# Substitutions in a minibinder against a Bacillales MBL fold metallo-hydrolase

Target, MBL fold metallo-hydrolase: MKNRIETFRGSEHFRLNHIADSVIAAIAIPGTGSLGNAAIIDLGDTTVVVDTFSTIQAAEDLKAAAEYLTGNPVSYVINTHWHSDHTSGNQVFIPTAQIISTSTTREIMDSFSRDRLTKYKENMDQMYQAIDELEEQIQQETDEKLKREMAWENASDREFMKMLPNLVHSLPTITFDQLMTIHGSNRSIQLITFGGGHTQSDAIVYIPEDKIAVTGDLVLSKHHPVLTHANPQEWLNILEQVELLDVETIVPGHGEVCSLHELHEVKGYITNIMKIVTEAVQSNRSIDEIEVPKEYHDWYFTTYFKTNLSKVHAMITKLED

Starting binder: MDFEEFKSITDDNGNEFEVYPYKSDKGIEISLSFEAYLEYRAEFGKDAFKKNPKLKFRLFFNQ

Folding the sequences together gives this model.
């Protein structure tokens, strides 16, 4: 597999990182329409892909990479959660692969996600107008880091819009509730959920022999976590369960291949956000003037810090009613 | 559009939309679902977000 990486045609959507004999991380390149990461796992007699990017073209490149590098067809695709930057390429892998998720993830994909895709297709002109309005804000932004990150997100949204007429909503056809094991001729993998932290239900792919976890968005490397669909306390509880696995290497949902160090940074971030907002509410203080803590200044997508404060504030004040 | 109006967006059935406003000395920053974006435009006009020069918004349509 290592020699074949050097002869693969490459992709503009992701970089390949060979992290074990049987495991390749596909790390999304910002601004190319890919946002979340994917992974390729060689089971010996078949190939597994974890997550499918945001666009048809990125997923086509991912399938080509997976089949070329392993020498086997992709039989299974695993969706870690329902977000479109992890699932939109699913259509590329069917009918030859089966798509696997938790039962809860499939239910959300068959309801909320399906309805949202319909609404997007019915309102494409307004979506392009929103992107154009954001482009005007980007042109006026004077902070170069923020401007670049806004441009990356807006460019990715524009690439998604180009594919939207051809997107076909492609559901998981196999589901699991807690744990599923897939046995190949050379490797076994475990699909695990500890519940819902980043979303209502998050799956991890654990490869015990290699001590690798593919975590979806439960772990991010130097990226502000996104709390908009999250349960922050359950997310912390789930990360404590992941720490109990024998893991040396993590393929995060966003950012570079990492380790338990970055898992601990995500725990700290969530703990800090909850503490900051709780103290403001208890002191009857506004969250409006709260700045990004110094330790997160070099993390990607700083605008999510304010969004996260507002989300947690809404959660806490609704509970007090 | 006013900051307080962003805090309570509902549909015709009374369900609240995902809207996360944040106010600073630079203006109003808001993260909202595309559904909330559409409801604001339906209620306040297609130029609702353009008419507020201190408004910066983000959408949740590719998550």
């Amino acid at each position: 597999m290592k020699n074949r990486i050097e002869t693969f045609r490459g992709s503009e959507h992701f970089r390949l990182n060979h992290i074990a004999d049987s495991v390749i991380a596909a790390i999304a390149i910002p601004g190319t329409g890919s946002l979340g990461n994917a992974a390729i796992i060689d089971l010996g007699d078949t190939t597994v892909v974890v997550d499918t990017f945001s666009t048809i073209q990125a997923a086509e490149d991912l399938k080509a990479a997976a089949e070329y590098l392993t020498g086997n067809p992709v039989s299974y695709v695993i969706n870690t959660h329902w977000h479109s930057d992890h699932t939109s390429g699913n259509q590329v892998f069917i009918p030859t692969a089966q798509i696997i998720s938790t039962s809860t993830t499939r239910e959300i994909m068959d309801s909320f996600s399906r309805d949202r895709l319909t609404k997007y297709k019915e309102n494409m002109d307004q979506m392009y107008q929103a992107i154009d309005e954001l482009e005007e804000q980007i042109q006026q932004e004077t902070d170069e880091k923020l401007k670049r990150e806004m441009a990356w997100e807006n460019a990715s949204d524009r690439e998604f819009m180009k594919m939207l007429p051809n997107l076909v909503h492609s559901l998981p056809t196999i589901t699991f509730d807690q744990l599923m094991t897939i046995h190949g001729s050379n490797r076994s993998i475990q699909l695990i959920t500890f519940g819902g932290g980043h979303t209502q239900s998050d799956a991890i792919v654990y490869i015990p022999e290699d001590k690798i976890a593919v975590t979806g968005d439960l772990v991010l490397s130097k990226h502000h976590p996104v709390l908009t669909h999250a349960n922050p306390q359950e997310w912390l509880n789930i990360l404590e369960q992941v720490e109990l696995l024998d893991v040396e290497t993590i393929v995060p949902g966003h950012g570079e291949v990492c380790s338990l160090h970055e898992l601990h940074e995500v725990k700290g971030y969530i703990t800090n956000i909850m503490k900051i907002v709780t103290e403001a509410v208890q002191s009857n203080r506004s969250i409006d003037e709260i700045e990004v803590p110094k330790e997160y200044h070099d993390w990607y997508f700083t605008t999510y810090f304010k969004t996260n404060l507002s989300k947690v504030h809404a959660m806490i004040t609704k509970l007090e009613d | 559009m006013d900051f307080e109006e962003f805090k309570s967006i509902t549909d015709d059935n009374g369900n609240e939309f995902e809207v996360y406003p944040y106010k600073s000395d630079k203006g109003i920053e808001i993260s909202l679902s595309f559904e909330a974006y559409l409801e604001y435009r339906a209620e306040f006009g297609k130029d609702a977000f353009k008419k507020n020069p201190k408004l910066k918004f983000r959408l949740f349509f590719n998550q």

All structures and changes in binding described here were computational predictions, unconfirmed by experiment.

## Step 1: Y20R+K46E

Once Y20R+K46E was made, the binder was predicted to grip the target more loosely than the parent sequence did. Binder Tyr20 had hydrogen-bonded to the backbone of target Thr228 and packed against Thr228, Thr307, Ser310 and Lys311, whereas binder Lys46 only grazed target Gln129. Losing the ring plausibly mattered more, but the variant could not be placed reliably.

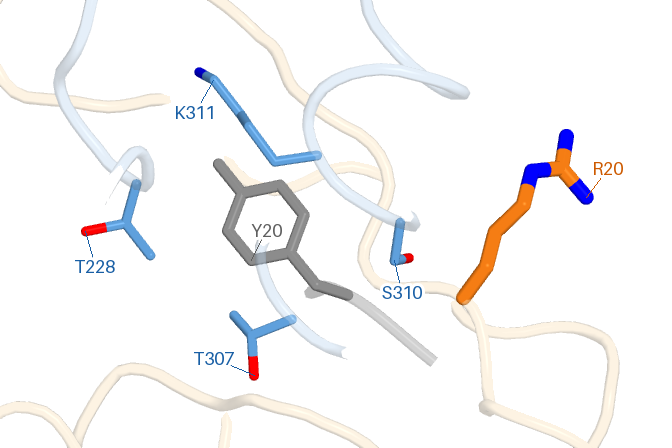
Y20R overlaid on the parent pose near target Thr228, Thr307, Ser310 and Lys311, with the old side chain gray, the new one orange and target residues blue. In every panel, a dashed line is a polar contact in that particular model; some don't hold up in repeat predictions, and the text doesn't count them.

## Step 2: Y20D+F57M

Y20D+F57M sharply reduced predicted target engagement. Aspartate was probably too short to replace binder Tyr20, and flexible methionine displaced the ring of binder Phe57, which had rested on target Ala130, Glu133 and Leu134. The new contacts remained undefined.

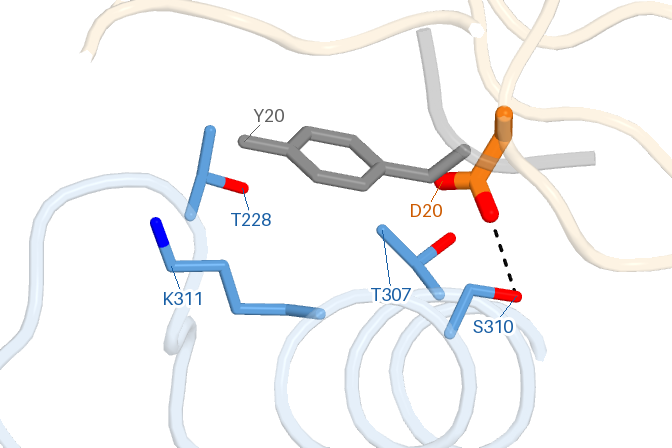
Y20D near target Thr228, Thr307, Ser310 and Lys311.

## Step 3: Y37F+R41S

The modelled complex bearing Y37F+R41S was much looser than the parent's. In the binder's second helix, Tyr37 had packed on target Ala130 and hydrogen-bonded to Glu133, while Arg41 bonded to target Gln126 and Gln129. No dependable pose emerged, but phenylalanine lacks the hydroxyl and serine lacks arginine's reach.

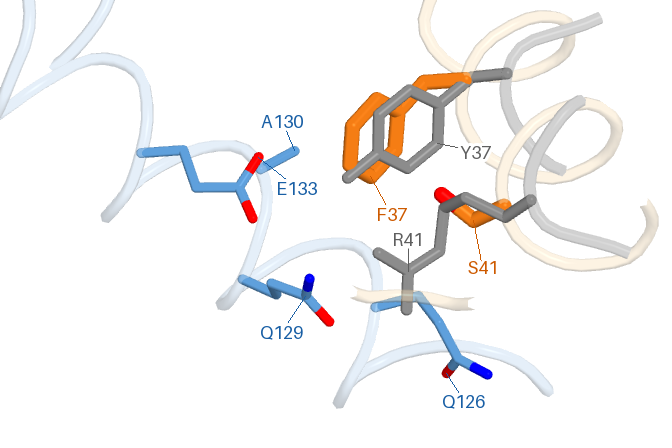
Y37F+R41S near target Gln126, Gln129, Ala130 and Glu133.

## Step 4: Y20H+L38Y

With Y20H+L38Y, the binder was expected to hold the target far more loosely. Histidine shortened the ring system at position 20, and tyrosine added bulk where binder Leu38 had fitted against target Lys119, Asn123 and Gln126. Either could have disturbed packing, although the binding geometry was unresolved.

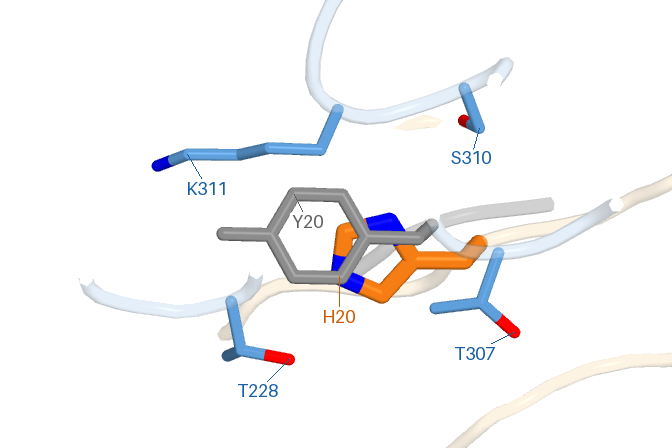
Y20H near target Thr228, Thr307, Ser310 and Lys311.

## Step 5: K23P+Y37F

The computed effect of K23P+Y37F was a large loss of engagement, without a trustworthy pose. The backbone of binder Lys23 had hydrogen-bonded to target Asp288; proline lacks an amide hydrogen and can distort a strand. The hydroxyl of binder Tyr37 was also removed again.

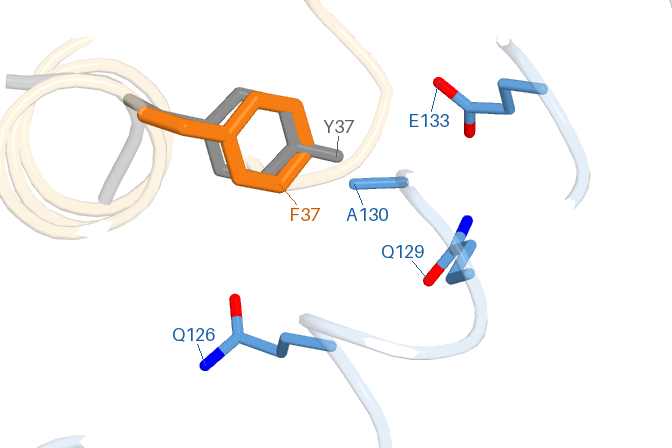
Y37F near target Gln126, Gln129, Ala130 and Glu133.

## Step 6: Y22A+F57Y

The complex bearing Y22A+F57Y was predicted to be looser, and its arrangement was uncertain. Alanine removed the group through which binder Tyr22 had bonded to the backbone of target Ile287, Asp288 and Ile290 and packed on Lys306. Tyrosine at binder position 57 added a hydroxyl that may have suited the partly nonpolar site poorly.

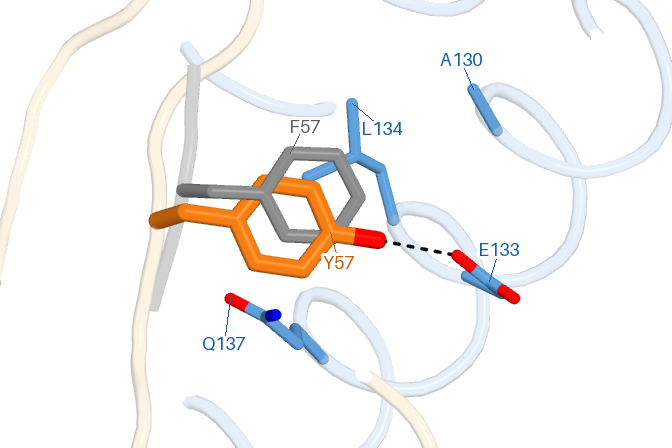
F57Y near target Ala130, Glu133, Leu134 and Gln137.

## Step 7: R41E+Q63K

Once R41E+Q63K was made, the predicted grip loosened. Binder Glu41 still bonded to target Gln129 but lost Gln126 and lay near the like-charged Glu133, as did binder Asp47. Terminal binder Lys63 gained a salt bridge to target Glu153 and a backbone bond to His83, but gave up the bonds Gln63 had made to target Ser84, Arg116, Thr228 and Tyr304. Binder Tyr20 also lost its bond to target Thr228. Repulsion and lost hydrogen bonds apparently outweighed the gains.

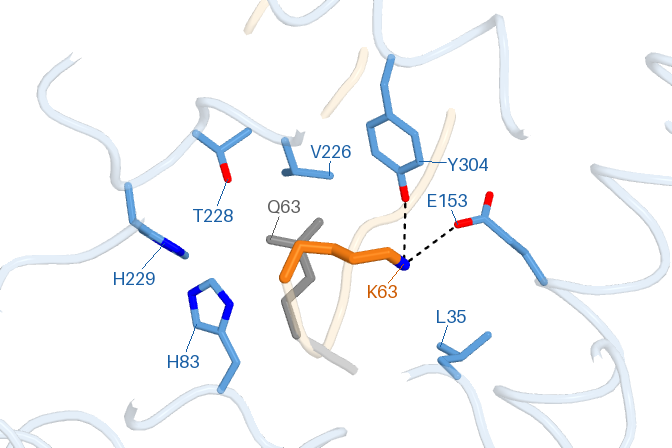
Q63K near target His83, Glu153, Thr228 and Tyr304.

## Step 8: D25Y+K50R

D25Y+K50R reduced computed engagement. Both positions lay in binder loops, with Asp25 at the fringe of target Glu289 and Lys50 against target Glu133. These modest contacts did not explain the loss, and the variant had no well-defined placement.

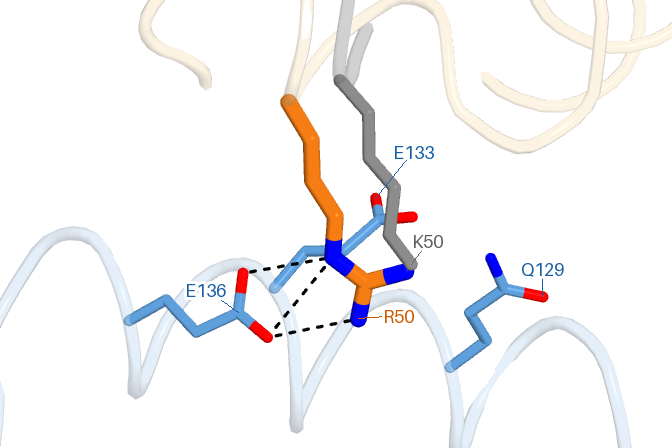
K50R near target Gln129, Glu133 and Glu136.

## Step 9: L55Q+F60D

The complex bearing L55Q+F60D was modelled as much looser. In the binder's third strand, Leu55 had only brushed target Gln137, but Phe60 had packed on target Thr228 and Thr307. Exchanging that ring for a small charged group was a plausible cause, though no reliable structure supported this.

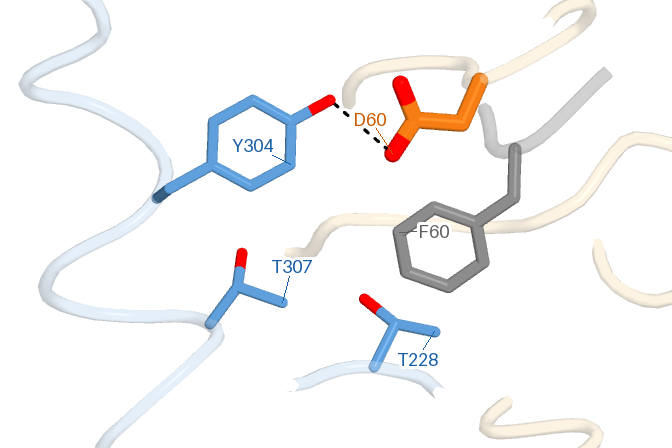
F60D near target Thr228, Tyr304 and Thr307.

## Step 10: Y22T+S31H

With Y22T+S31H, the binder was expected to grip less tightly. Threonine could hardly span the distance covered by binder Tyr22, and histidine may have crowded target Thr307, to which the small binder Ser31 had hydrogen-bonded. The resulting contacts could not be established.

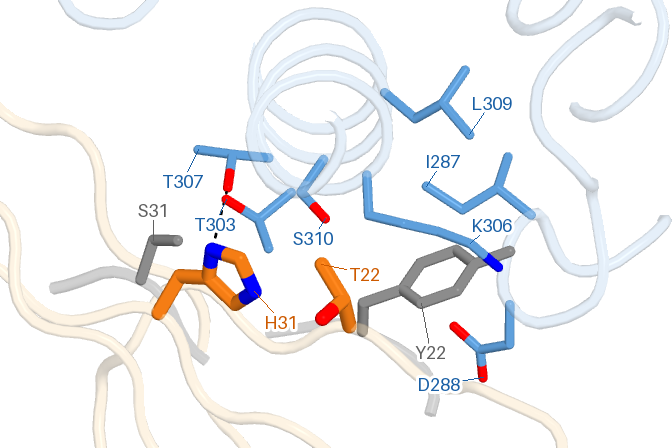
Y22T+S31H near target Ile287, Asp288, Lys306 and Thr307.

## Step 11: K50R+F57L

The predicted effect of K50R+F57L was reduced engagement, again with an uncertain pose. Both substitutions kept their chemical class beside target Glu133. Leucine may have covered target Ala130 and Leu134 less fully than the flat binder Phe57, but K50R had also appeared in a weakened variant.

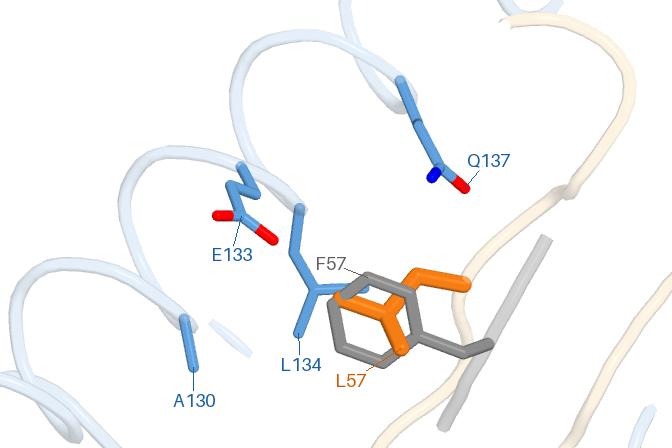
F57L near target Ala130, Glu133, Leu134 and Gln137.

## Step 12: E18M+S31Q

The computed complex bearing E18M+S31Q was looser than the parent's. Methionine lacked the carboxylate through which binder Glu18 had bonded to target His229, and glutamine again enlarged the binder side chain facing target Thr307. Neither new residue could be located with confidence.

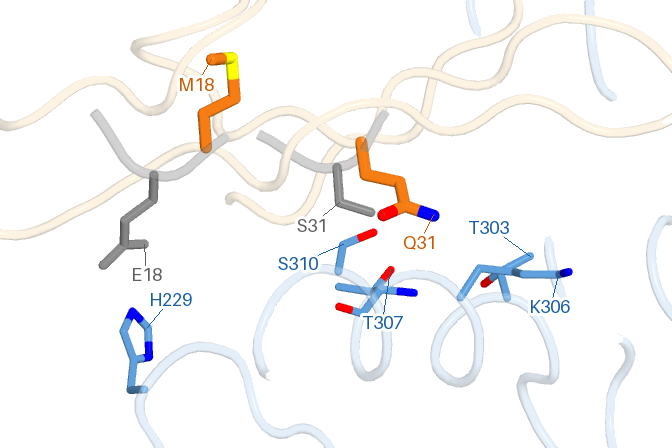
E18M+S31Q near target His229, Thr307 and Ser310.

## Step 13: E18D+Y20W

Once E18D+Y20W was made, the predicted hold weakened, and no convincing pose was found. Aspartate shortened the binder's reach toward target His229. Tryptophan kept position 20 aromatic but changed its shape and removed the hydroxyl suited to the target Thr228 backbone.

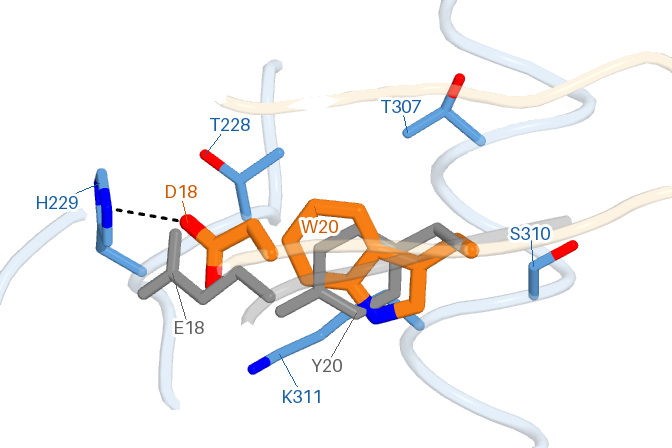
E18D+Y20W near target Thr228, His229, Thr307 and Lys311.

## Step 14: Y22H+K56R

Y22H+K56R left predicted engagement comparable to the parent's. Binder His22 still packed on target Lys306 but lost tyrosine's bonds to the target backbone. Binder Arg56 kept lysine's packing on target Gln137 and added a salt bridge to Glu141. Elsewhere, binder Glu18 switched from bonding target His229 to Lys311, binder Asn62 gained a bond to target Asp157, and binder Glu16 and Tyr20 lost polar contacts. Gains and losses seemed to cancel, so the starting sequence remained the parent.

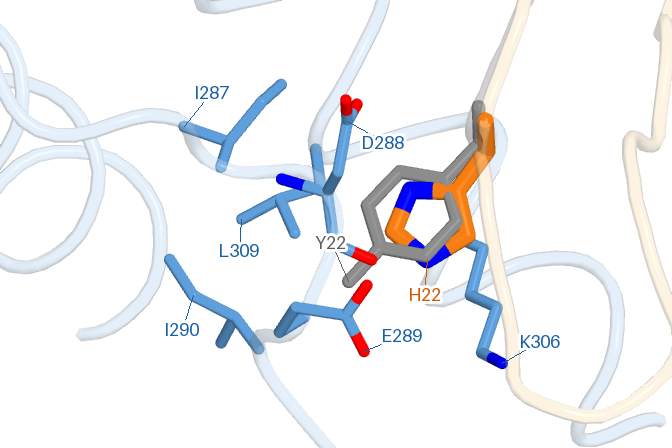
Y22H near target Ile287, Asp288, Ile290 and Lys306.

## Step 15: K56R+F61I

The complex bearing K56R+F61I was predicted to be tighter. Binder Arg56 again formed a salt bridge with target Glu141, now joined by binder Lys26. Like Phe61 before it, binder Ile61 made a backbone bond to target Tyr120 and packed on Tyr120, Met127 and Asp157, but it traded Ile131 for Phe160. Neighboring binder Asn62 gained a bond to target Asp157. Charge pairing and a better fit of the branched side chain may both have contributed, and both substitutions were carried forward.

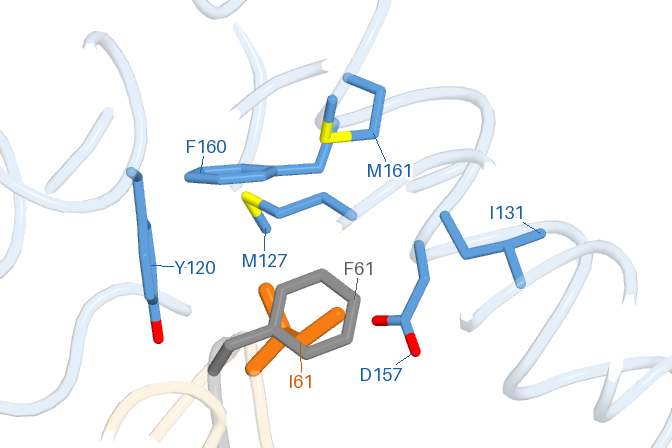
F61I near target Tyr120, Met127, Ile131, Asp157 and Phe160.

## Step 16: K23R+R58H

With K23R+R58H, the binder was predicted to grip far more tightly than the new parent sequence did. Binder Arg23 retained lysine's backbone bond and packing with target Asp288 and added a salt bridge to it. Binder His58 packed on target Thr303, whereas Arg58 had lain against Met150, and binder Arg41 gained packing on target Gln126. The new ion pair and the compact ring were both plausible contributors, and this variant became the parent sequence.

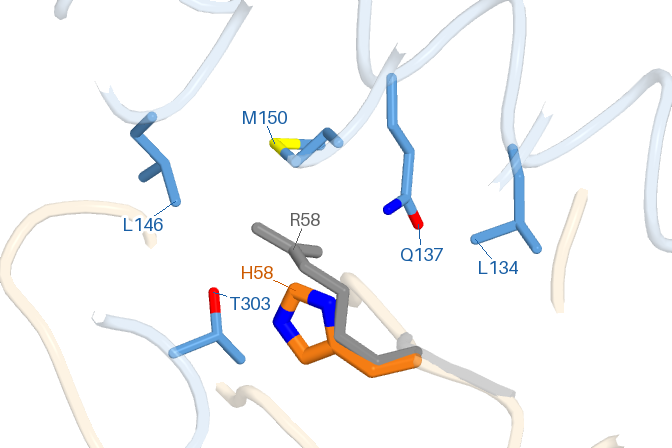
R58H near target Leu134, Gln137, Met150 and Thr303.

## Step 17: H58R+N62H

H58R+N62H greatly reduced computed engagement. The restored binder Arg58 packed on target Thr303, as histidine had. Binder His62 kept contact with target Ser84 and Phe160 and added Asp85 and Arg116, but lost asparagine's bond to Asp157 and packing on Leu35. Binder Arg41 lost its packing on target Gln126. The damage could have come from either substitution, and neither was retained.

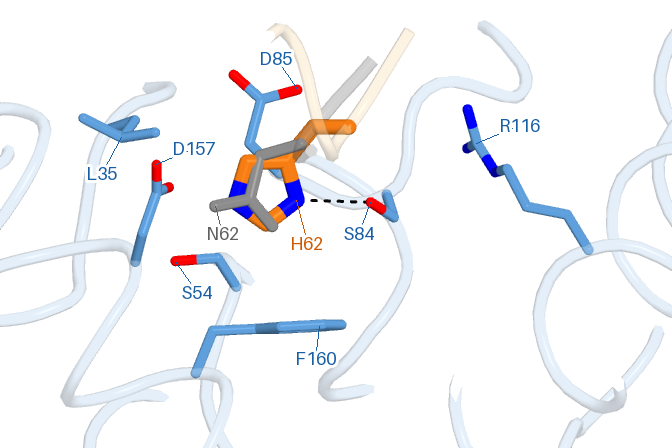
N62H near target Leu35, Ser84, Asp85, Arg116, Asp157 and Phe160.

## Final design and target preferences

The best design carried K23R+K56R+R58H+F61I and was predicted to bind far more tightly than the starting binder, with a confidently modelled interface.

Final binder: MDFEEFKSITDDNGNEFEVYPYRSDKGIEISLSFEAYLEYRAEFGKDAFKKNPKLRFHLFINQ

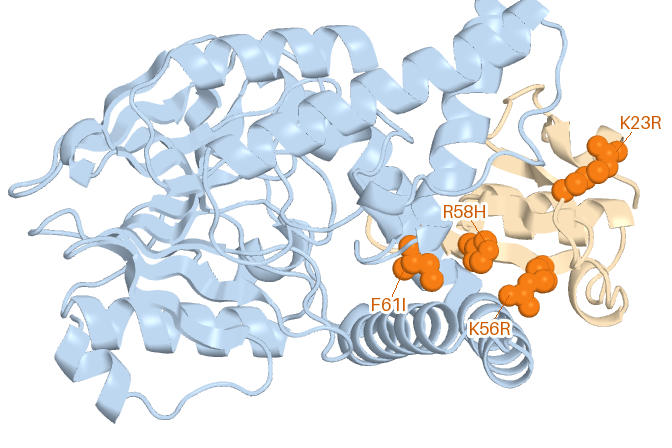
The final complex, with the target pale blue, the binder pale orange and side chains differing from the start as orange spheres.

Because substitutions were paired, preferences at single positions remained inferences. The predictions favored aromatic binder residues at three sites: Tyr20 against target Thr228, Thr307 and Lys311, Phe57 against target Glu133 and Leu134, and Phe60 against target Thr228 and Tyr304. Along the target helix spanning Lys119 to Glu133, the favored design kept binder Phe34 (never varied) and Leu38 for packing, and Tyr37 and Arg41 for hydrogen bonds.

The predictions also favored binder arginines at 23 and 56, opposite target Asp288 and Glu141, together with His58 on target Thr303 and a small Ser31 on target Thr307. At the binder's tail, they favored branched, nonpolar Ile61 against target Tyr120, Met127 and Phe160, followed by the neutral amides Asn62 and Gln63, which bonded to target Ser84, Asp157 and Thr228.

They disfavored variants that replaced binder Tyr20, Phe57 or Phe60, removed the Tyr37 hydroxyl, enlarged residues 31, 38 or 62, put proline at 23, or brought negative charge near target Glu133.